# Side-chain edits to a minibinder against a DUF4325 domain-containing protein

The binder covered a mostly helical surface of a DUF4325 domain-containing protein, where exposed hydrophobic side chains lay among lysines and an arginine.

Target sequence: MLIKLFEMYNTDILGTRYEGEKLRIILKKYLENTKDIIYIDFNNINVVTHSFLDQAVGTLFSEYGPIVFKRIKFKNAQNSVKSIGKLIKIDRVRDFIFKPDKYAYKKVPLHILNHFKSNYHRI

Starting minibinder, 66 residues: MKDEEELAEIIKKNAKDFFDEEEVEILLKELLKEAKENGMSYEEIFVRVKRFFAEVNAEEEEEKEQ

Backbone model:
């Protein structure tokens, strides 16, 4: 599964959470309807902001957990885009490990989540 | 033996397909900093990190079984 950002947006600069939300909706559909790896193609994309990429991909880590790291991969990303992606990935993993209430507080209290997470793993 | 070295080894062993070497180094630094700031024991961090990688790897195992 390949999503070509330049074809989707017709611009080389992706800077807003609004633009990120458009990509997020597409990624969410693929995550829910297939088990394939989803490749995001950054060919011809020169600038990506943290806000764009966090809205598009970072929020999906919050919703689906760490599996998103195996399901979404970058292709043809410049070093600057790769660096932003790494920061988002590390921040979300750290938050998942240390602050599980960010992922489940709205659904399950933190002390219950930490207690039941080893016993009630969704399979 | 240092708990920091043990945590680094766990991350490196389990992160090979998940994080590159730079990401492992950054993640380790961030985990140790946060653990110290929150007063969290290394045993607690150890469990949380292993559970994280177990969750990620369990999804891969199910896909292969079909």
């Amino acid at each position: 599964m390949l999503i070509k950002l330049f074809e989707m947006y017709n611009t080389d600069i992706l800077g807003t959470r609004y633009e990120g939300e458009k990509l997020r909706i597409i990624l969410k559909k693929y995550l829910e309807n297939t088990k394939d790896i989803i490749y995001i193609d950054f060919n011809n994309i020169n600038v990506v902001t943290h806000s764009f990429l966090d809205q598009a991909v970072g929020t999906l880590f919050s919703e689906y957990g760490p599996i998103v790291f195996k399901r979404i991969k970058f292709k043809n990303a410049q070093n600057s885009v790769k660096s932003i992606g790494k920061l988002i990935k590390i921040d979300r993993v750290r938050d998942f490990i240390f602050k599980p209430d960010k992922y489940a507080y709205k659904k399950v209290p933190l002390h219950i989540l930490n207690h039941f997470k080893s016993n009630y793993h969704r399979i | 033996m240092k708990d920091e070295e043990e945590l680094a080894e766990i991350i490196k062993k389990n992160a090979k397909d998940f994080f590159d070497e730079e990401e492992v180094e950054i993640l380790l630094k961030e985990l140790l900093k946060e653990a110290k700031e929150n007063g969290m024991s290394y045993e607690e961090i150890f469990v949380r990190v292993k559970r994280f990688f177990a969750e990620v790897n369990a999804e891969e195992e199910e896909e292969k079984e079909q």

Binder helix 2 and the preceding loop ran along target Ile90, Val93, Ile97 and Phe98, pairing acidic side chains with target Lys86, Lys89 and Arg94. Helix 3 lay against target Pro66, Ile67 and Phe96.

All structures and effects on binding were computed by a predictive model, not measured. Each trial edited the working design, meaning the best binder so far, and was compared with it. Edits were kept only where stated.

## 1. Positions 31 and 34

The first edits were p.Leu31Ala and p.Glu34Gln. Binder Leu31 had rested on target Ile97 and Phe98, while Glu34 touched Phe98 and formed a salt bridge with target Arg94. The pair was predicted to be neutral. The binder shifted, and both new residues touched only Phe98. Added contact between binder Glu30 and Arg94 may have offset the losses.

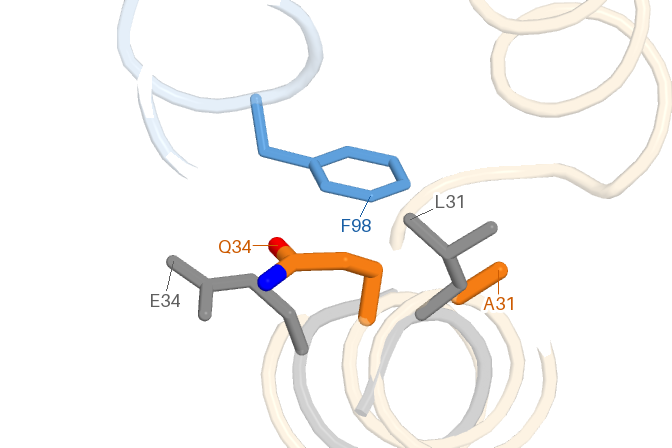
Edits p.Leu31Ala and p.Glu34Gln by target Phe98, with the old binder overlaid on the new pose (old side chains gray, new orange, target blue). The close-ups each come from a single predicted structure, whose polar contacts are dashed; only those that persist from model to model count as bonds in the text.

## 2. Positions 19 and 52

Edits p.Phe19Met and p.Phe52Met replaced two rings, the first against target Lys89 and Val93, the second against Pro66, Val93 and Phe96. The predicted effect was neutral. Binder Met19 kept only Lys89, whereas Met52 kept its predecessor's partners and added target Ile97. Flexible, nonpolar methionine could apparently stand in for the rings.

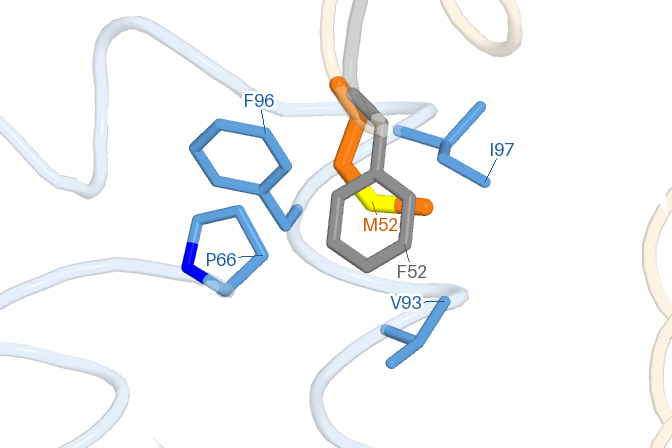
Overlay of p.Phe52Met among target Pro66, Val93, Phe96 and Ile97.

## 3. Positions 24 and 55

This trial combined p.Val24Ala, at a position without stable target contact, with p.Glu55Leu, where glutamate had leaned on target Phe96. It too was predicted to be neutral. Binder Ala24 stayed off the interface, and Leu55 additionally reached target Tyr105 and Phe116. The contacts did not explain why this wider reach brought no gain.

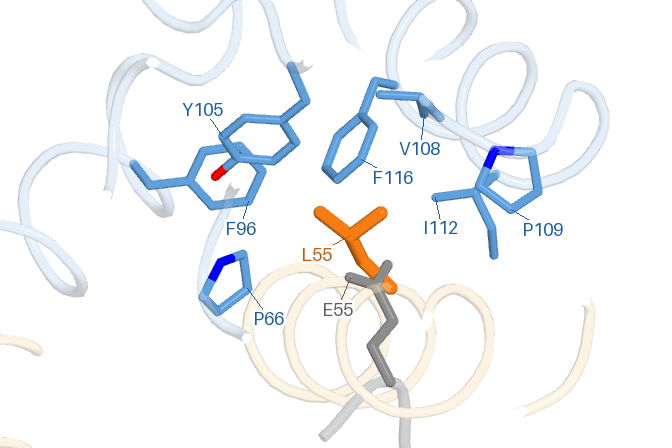
Edit p.Glu55Leu near target Phe96, Tyr105 and Phe116.

## 4. Positions 48 and 55

Next came p.Arg48Lys and p.Glu55Phe. Binder Arg48 had touched target Ile97 and hydrogen-bonded to its backbone, and Glu55 had met target Phe96. Predicted to be beneficial, this variant became the working design.

In a shifted pose, binder Lys48 touched target Ile97 and Phe98, and Phe55 settled among target Pro66, Phe96, Val108, Ile112 and Phe116. Binder Arg51 reached target Phe116 and Tyr120, and binder Glu62 hydrogen-bonded to target His111. A large ring probably suited this hydrophobic pocket better than a carboxylate, although neither edit was tested alone.

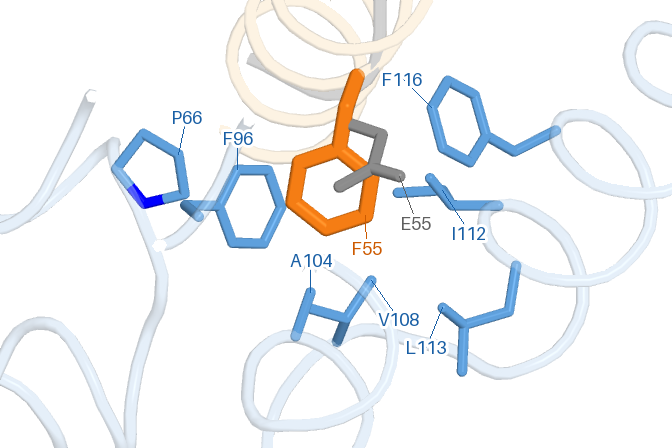
Overlay of p.Glu55Phe among target Pro66, Phe96, Val108, Ile112 and Phe116.

## 5. Positions 19 and 55

Edit p.Phe19Gln replaced the ring on target Lys89 and Val93, and p.Phe55Arg replaced the ring in the pocket. Together they were predicted to be deleterious. Binder Gln19 made no lasting contact. Arg55 kept only target Phe96 and approached the similarly charged target Lys107. Lost packing and repulsion may both have contributed.

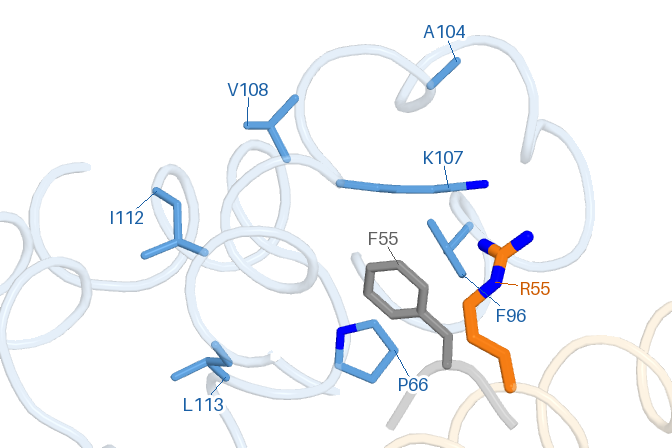
Edit p.Phe55Arg near target Phe96 and Lys107.

## 6. Positions 49 and 55

Before p.Val49Ile and p.Phe55Gln, the valine had grazed target Ile97 and the phenylalanine had occupied the pocket. The predicted result was deleterious. Binder Ile49 still only grazed Ile97, while Gln55 traded the ring's partners for contact and a hydrogen bond with target Tyr105. That polar interaction was probably a poor substitute for buried nonpolar surface.

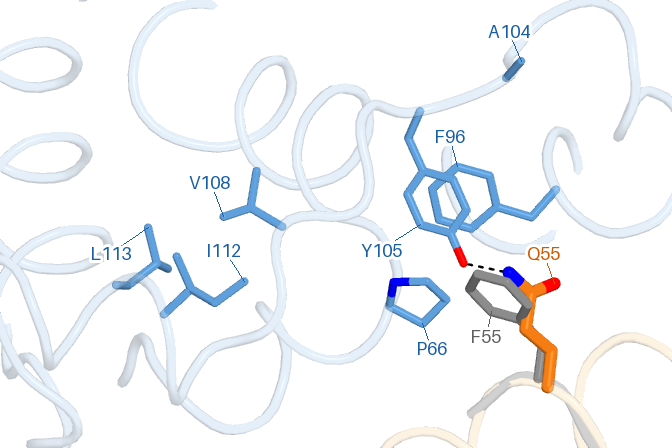
Edit p.Phe55Gln near target Phe96, Tyr105 and Val108.

## 7. Positions 34 and 59

Edits p.Glu34Gln and p.Glu59Ile removed two charges. Binder Glu34 had paired with target Arg94 and touched Phe98; binder Glu59 had touched target Ile67 and hydrogen-bonded to its backbone. The edits were predicted to be beneficial and were carried forward.

Gln34 kept both neighbors without the salt bridge, and Ile59 met target Pro66, Ile67, Val108 and Ile112. Binder Ala58 also reached target Ile112 and Phe116. Extended hydrophobic packing was a plausible cause, but the edits' shares were not separated.

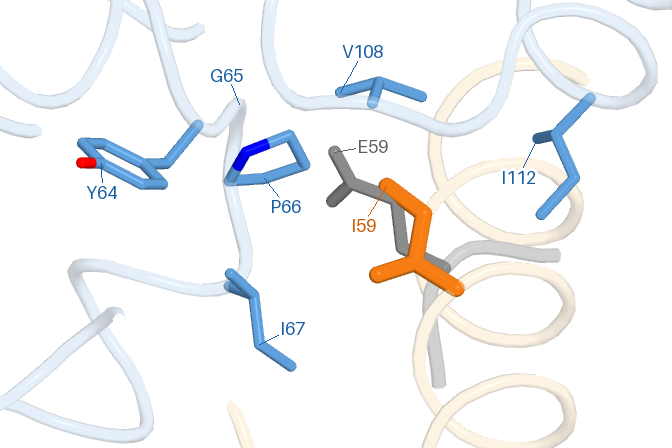
Edit p.Glu59Ile among target Pro66, Ile67, Val108 and Ile112.

## 8. Positions 54 and 66

Here p.Ala54Gly removed a methyl group from beside target Phe116, and p.Gln66Arg changed the binder's last residue, which had brushed target Lys35. The prediction was neutral. Binder Gly54 scarcely reached Phe116, and Arg66 formed a backbone hydrogen bond with Lys35. These small changes may have canceled or mattered little.

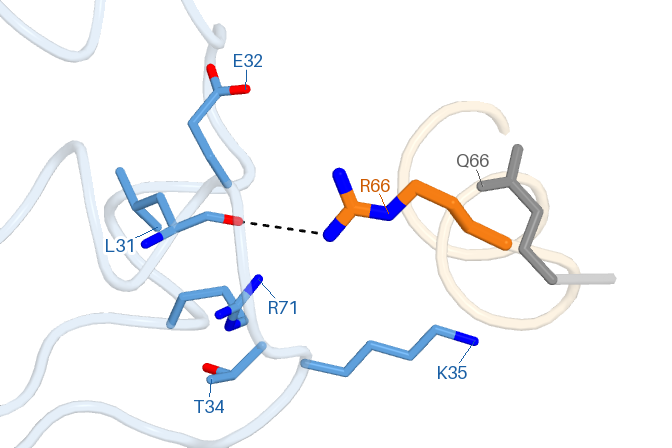
Edit p.Gln66Arg near target Lys35 and Arg71.

## 9. Positions 51 and 55

The edits were p.Arg51Phe and p.Phe55Tyr. The arginine had lain along target Phe116, Asn119 and Tyr120, and the phenylalanine's pocket contacts now included target Leu113. Their joint effect was predicted to be neutral. Binder Phe51 met target Val108 and Phe116, while Tyr55 retained only target Pro66, Phe96 and Ile112. Phe51 may have covered some of the surface that Tyr55 gave up.

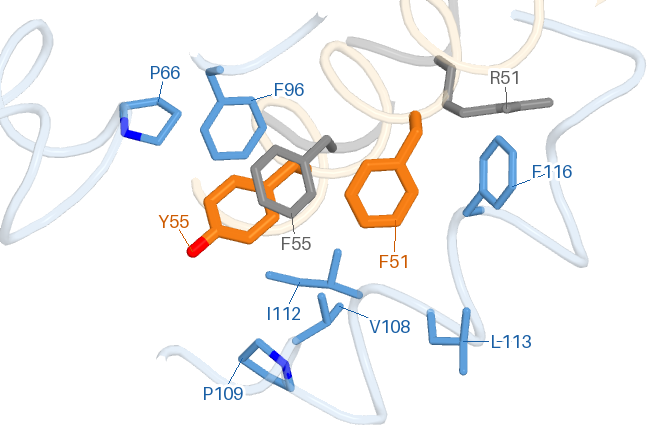
Edits p.Arg51Phe and p.Phe55Tyr near target Pro66, Phe96, Val108, Ile112 and Phe116.

## 10. Positions 45 and 47

Edits p.Ile45Leu and p.Val47Ala changed two helix 3 residues that lacked persistent target contacts. They were predicted to be beneficial and entered the working design. Binder Leu45 reached target Phe98, while Ala47 remained off the interface. Binder Leu27 and Val49 gained contact with target Val93 and Ile97, respectively. Both edits removed beta-branched side chains, which helices tend to disfavor, so a steadier helix may have helped alongside the new packing.

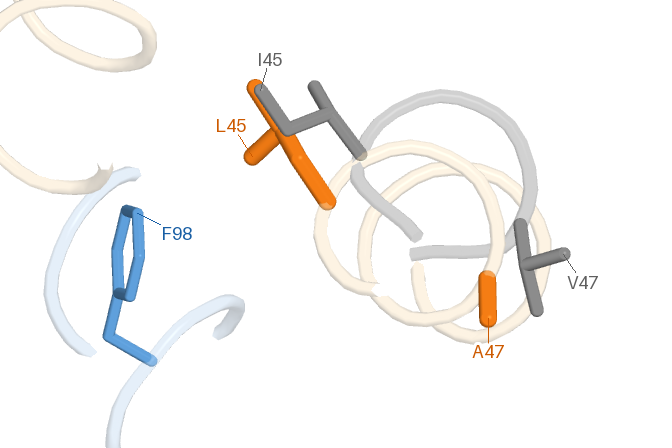
Edits p.Ile45Leu and p.Val47Ala with target Phe98.

## 11. Positions 17 and 52

This trial paired p.Asp17Ser with p.Phe52Leu. The aspartate had formed a salt bridge with target Lys70, and the ring had spanned target Pro66, Val93, Phe96, Ile97 and Phe116. The predicted effect was strongly deleterious. Binder Ser17 merely brushed target Lys70 and Lys73, and Leu52 no longer reached Val93 or Phe116. The missing charge, the shorter reach or both could have been responsible.

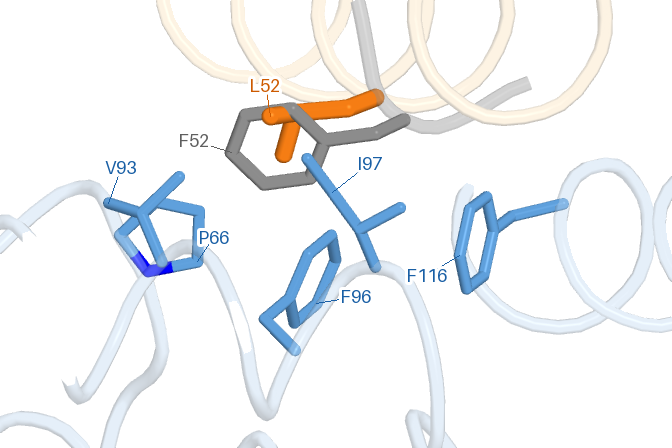
Edit p.Phe52Leu among target Pro66, Val93, Phe96, Ile97 and Phe116.

## 12. Positions 30 and 31

Helix 2 received p.Glu30Lys and p.Leu31Ala. The glutamate had touched target Ile90 and paired with Arg94, and the leucine had covered target Ile97 and Phe98. This combination was predicted to be deleterious. Binder Lys30 formed a salt bridge with target Asp91 but lay against the positive Arg94, and Ala31 made only glancing contacts. Because p.Leu31Ala was tolerated in trial 1, the charge reversal was suspect, although the background differed.

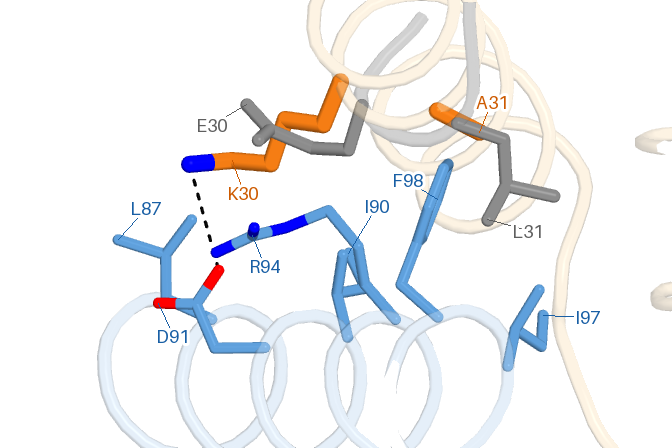
Edits p.Glu30Lys and p.Leu31Ala near target Ile90, Asp91, Arg94 and Phe98.

## 13. Positions 20 and 59

Edit p.Asp20Trp replaced a salt-bridge partner of target Lys86, and p.Ile59Met replaced a residue touching target Ile67 and Val108. The prediction was deleterious. Binder Trp20 rested on Lys86, and Met59 added target Pro109 and Ile112. Losing the charge pair may have outweighed that reach, or methionine's flexibility may have carried its own cost.

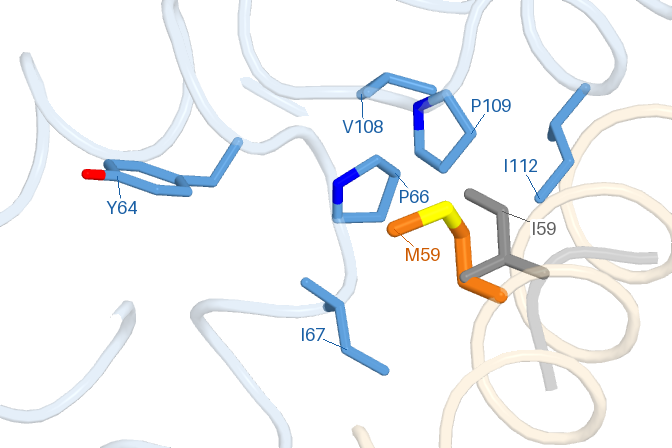
Edit p.Ile59Met among target Ile67, Val108, Pro109 and Ile112.

## 14. Positions 23 and 59

Edits p.Glu23Asn and p.Ile59Val shortened two side chains. The glutamate had touched target Lys86 and formed a salt bridge with Lys89; the isoleucine had met target Ile67 and Val108. The variant was predicted to be deleterious. Binder Asn23 kept only Lys86, while Val59 retained both partners. The lost salt bridge seemed the likelier cause, though valine also buries less surface.

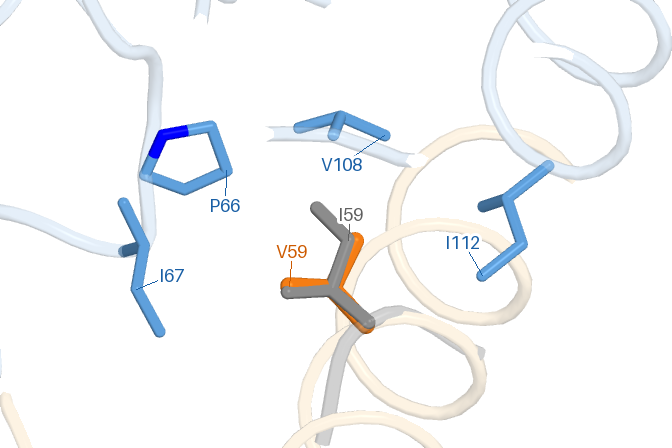
Edit p.Ile59Val near target Ile67 and Val108.

## 15. Positions 26 and 55

Edit p.Ile26Phe, beside target Ile90, accompanied p.Phe55Tyr, where the ring had touched target Pro66, Tyr105, Val108, Ile112, Leu113 and Phe116. A deleterious effect was predicted. Binder Phe26 stayed on Ile90, and Tyr55 exchanged Tyr105 and Leu113 for target Phe96. The added hydroxyl or the bulk at position 26 may have disturbed the fit, but tyrosine's neutral showing in trial 9 left the cause open.

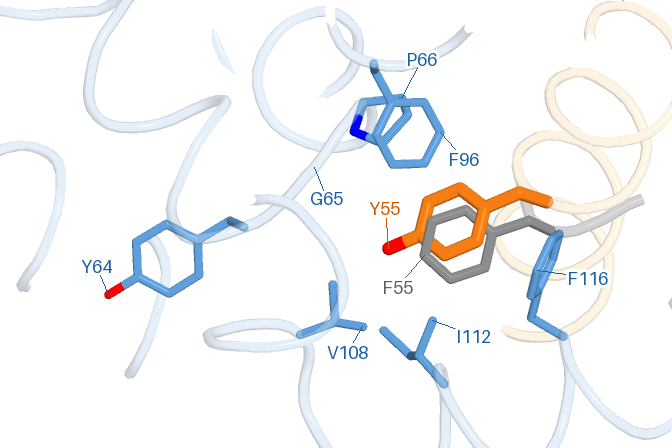
Edit p.Phe55Tyr among target Pro66, Phe96, Val108, Ile112 and Phe116.

## 16. Positions 31 and 55

Edits p.Leu31Asp and p.Phe55Leu changed the leucine on target Ile97 and Phe98 and the ring in the pocket. They were predicted to be strongly deleterious. Binder Asp31 kept only Phe98, and Leu55 touched just target Pro66, Phe96 and Phe116. A charge against nonpolar surface and an underfilled pocket probably both contributed.

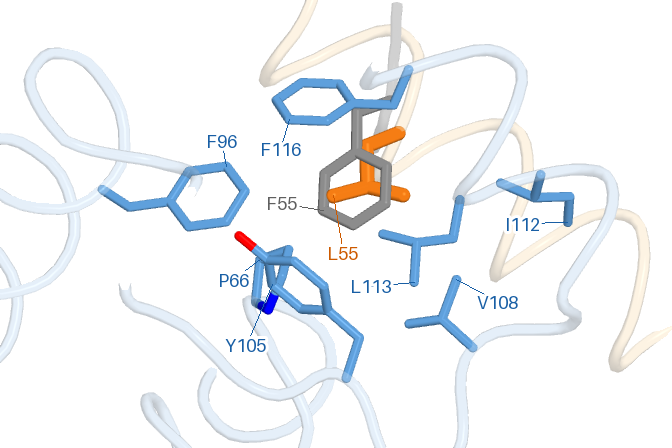
Edit p.Phe55Leu among target Pro66, Phe96, Ile112 and Phe116.

## 17. Positions 27 and 63

Before p.Leu27Phe and p.Glu63Val, the leucine had contacted target Ile90 and Val93, and the glutamate target Ile67. The predicted outcome was deleterious. Binder Phe27 added target Ile97, while Val63 moved to target Lys35, making a backbone hydrogen bond. Binder Leu31 and Val49 lost Ile97, suggesting that the ring may have displaced existing packing.

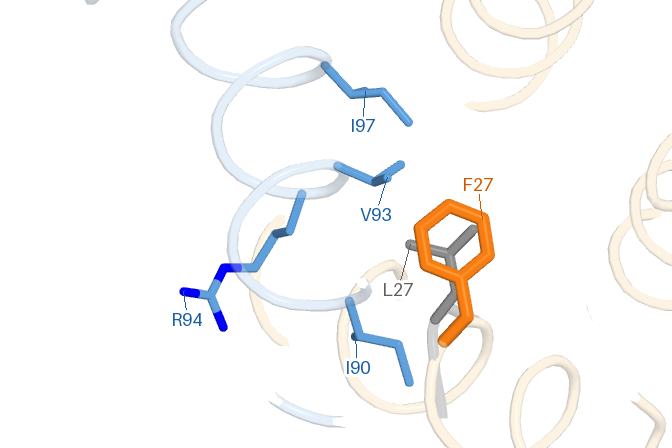
Edit p.Leu27Phe near target Ile90, Val93, Arg94 and Ile97.

## 18. Positions 22 and 58

Edit p.Glu22Asn replaced another salt-bridge partner of target Lys86, and p.Ala58Thr enlarged a residue facing target Ile112. The pair was predicted to be strongly deleterious. Binder Asn22 had no stable contact, Thr58 stayed on Ile112, and binder Glu62 lost target Pro109. The missing charge pair and a beta-branched residue at a close helical contact were both plausible causes.

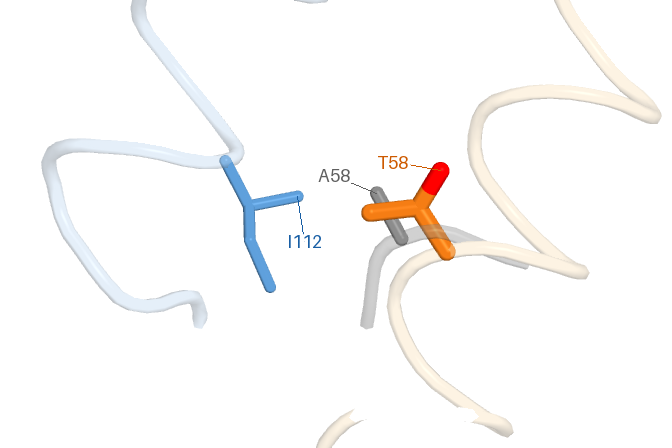
Edit p.Ala58Thr beside target Ile112.

## The best design and what the predictions favored

The best design came from trial 10 and was predicted to be far better than the start. It carried p.Glu34Gln, p.Ile45Leu, p.Val47Ala, p.Arg48Lys, p.Glu55Phe and p.Glu59Ile, and its interface was modeled with confidence.

Final sequence: MKDEEELAEIIKKNAKDFFDEEEVEILLKELLKQAKENGMSYEELFAKVKRFFAFVNAIEEEEKEQ

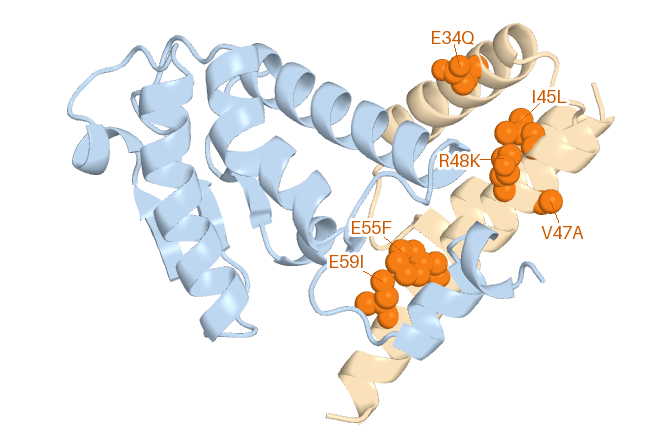
The final complex, with the target pale blue, the binder pale orange and side chains differing from the start as orange spheres.

Because edits came in pairs, preferences at single positions remained inferences. On binder helix 3, the predictions favored a continuous hydrophobic face: Leu45 on target Phe98, a large nonpolar residue at 52 across target Pro66, Val93 and Phe96, phenylalanine at 55 against target Val108, Ile112 and Phe116, a small residue at 58, and isoleucine at 59 beside target Ile67.

On helix 2 and the preceding loop, they favored keeping binder Phe19, Ile26, Leu27 and Leu31 along the target ridge from Ile90 to Phe98. Acidic binder residues at 17, 20, 22, 23 and 30 complemented target Lys70, Lys86, Lys89 and Arg94, whereas the charge at binder position 34 was dispensable. The predictions disfavored variants that removed those other acids, put aspartate at 31, enlarged 26, 27 or 58, reduced Phe52 or Phe55 to leucine, or placed glutamine or arginine in the hydrophobic pocket.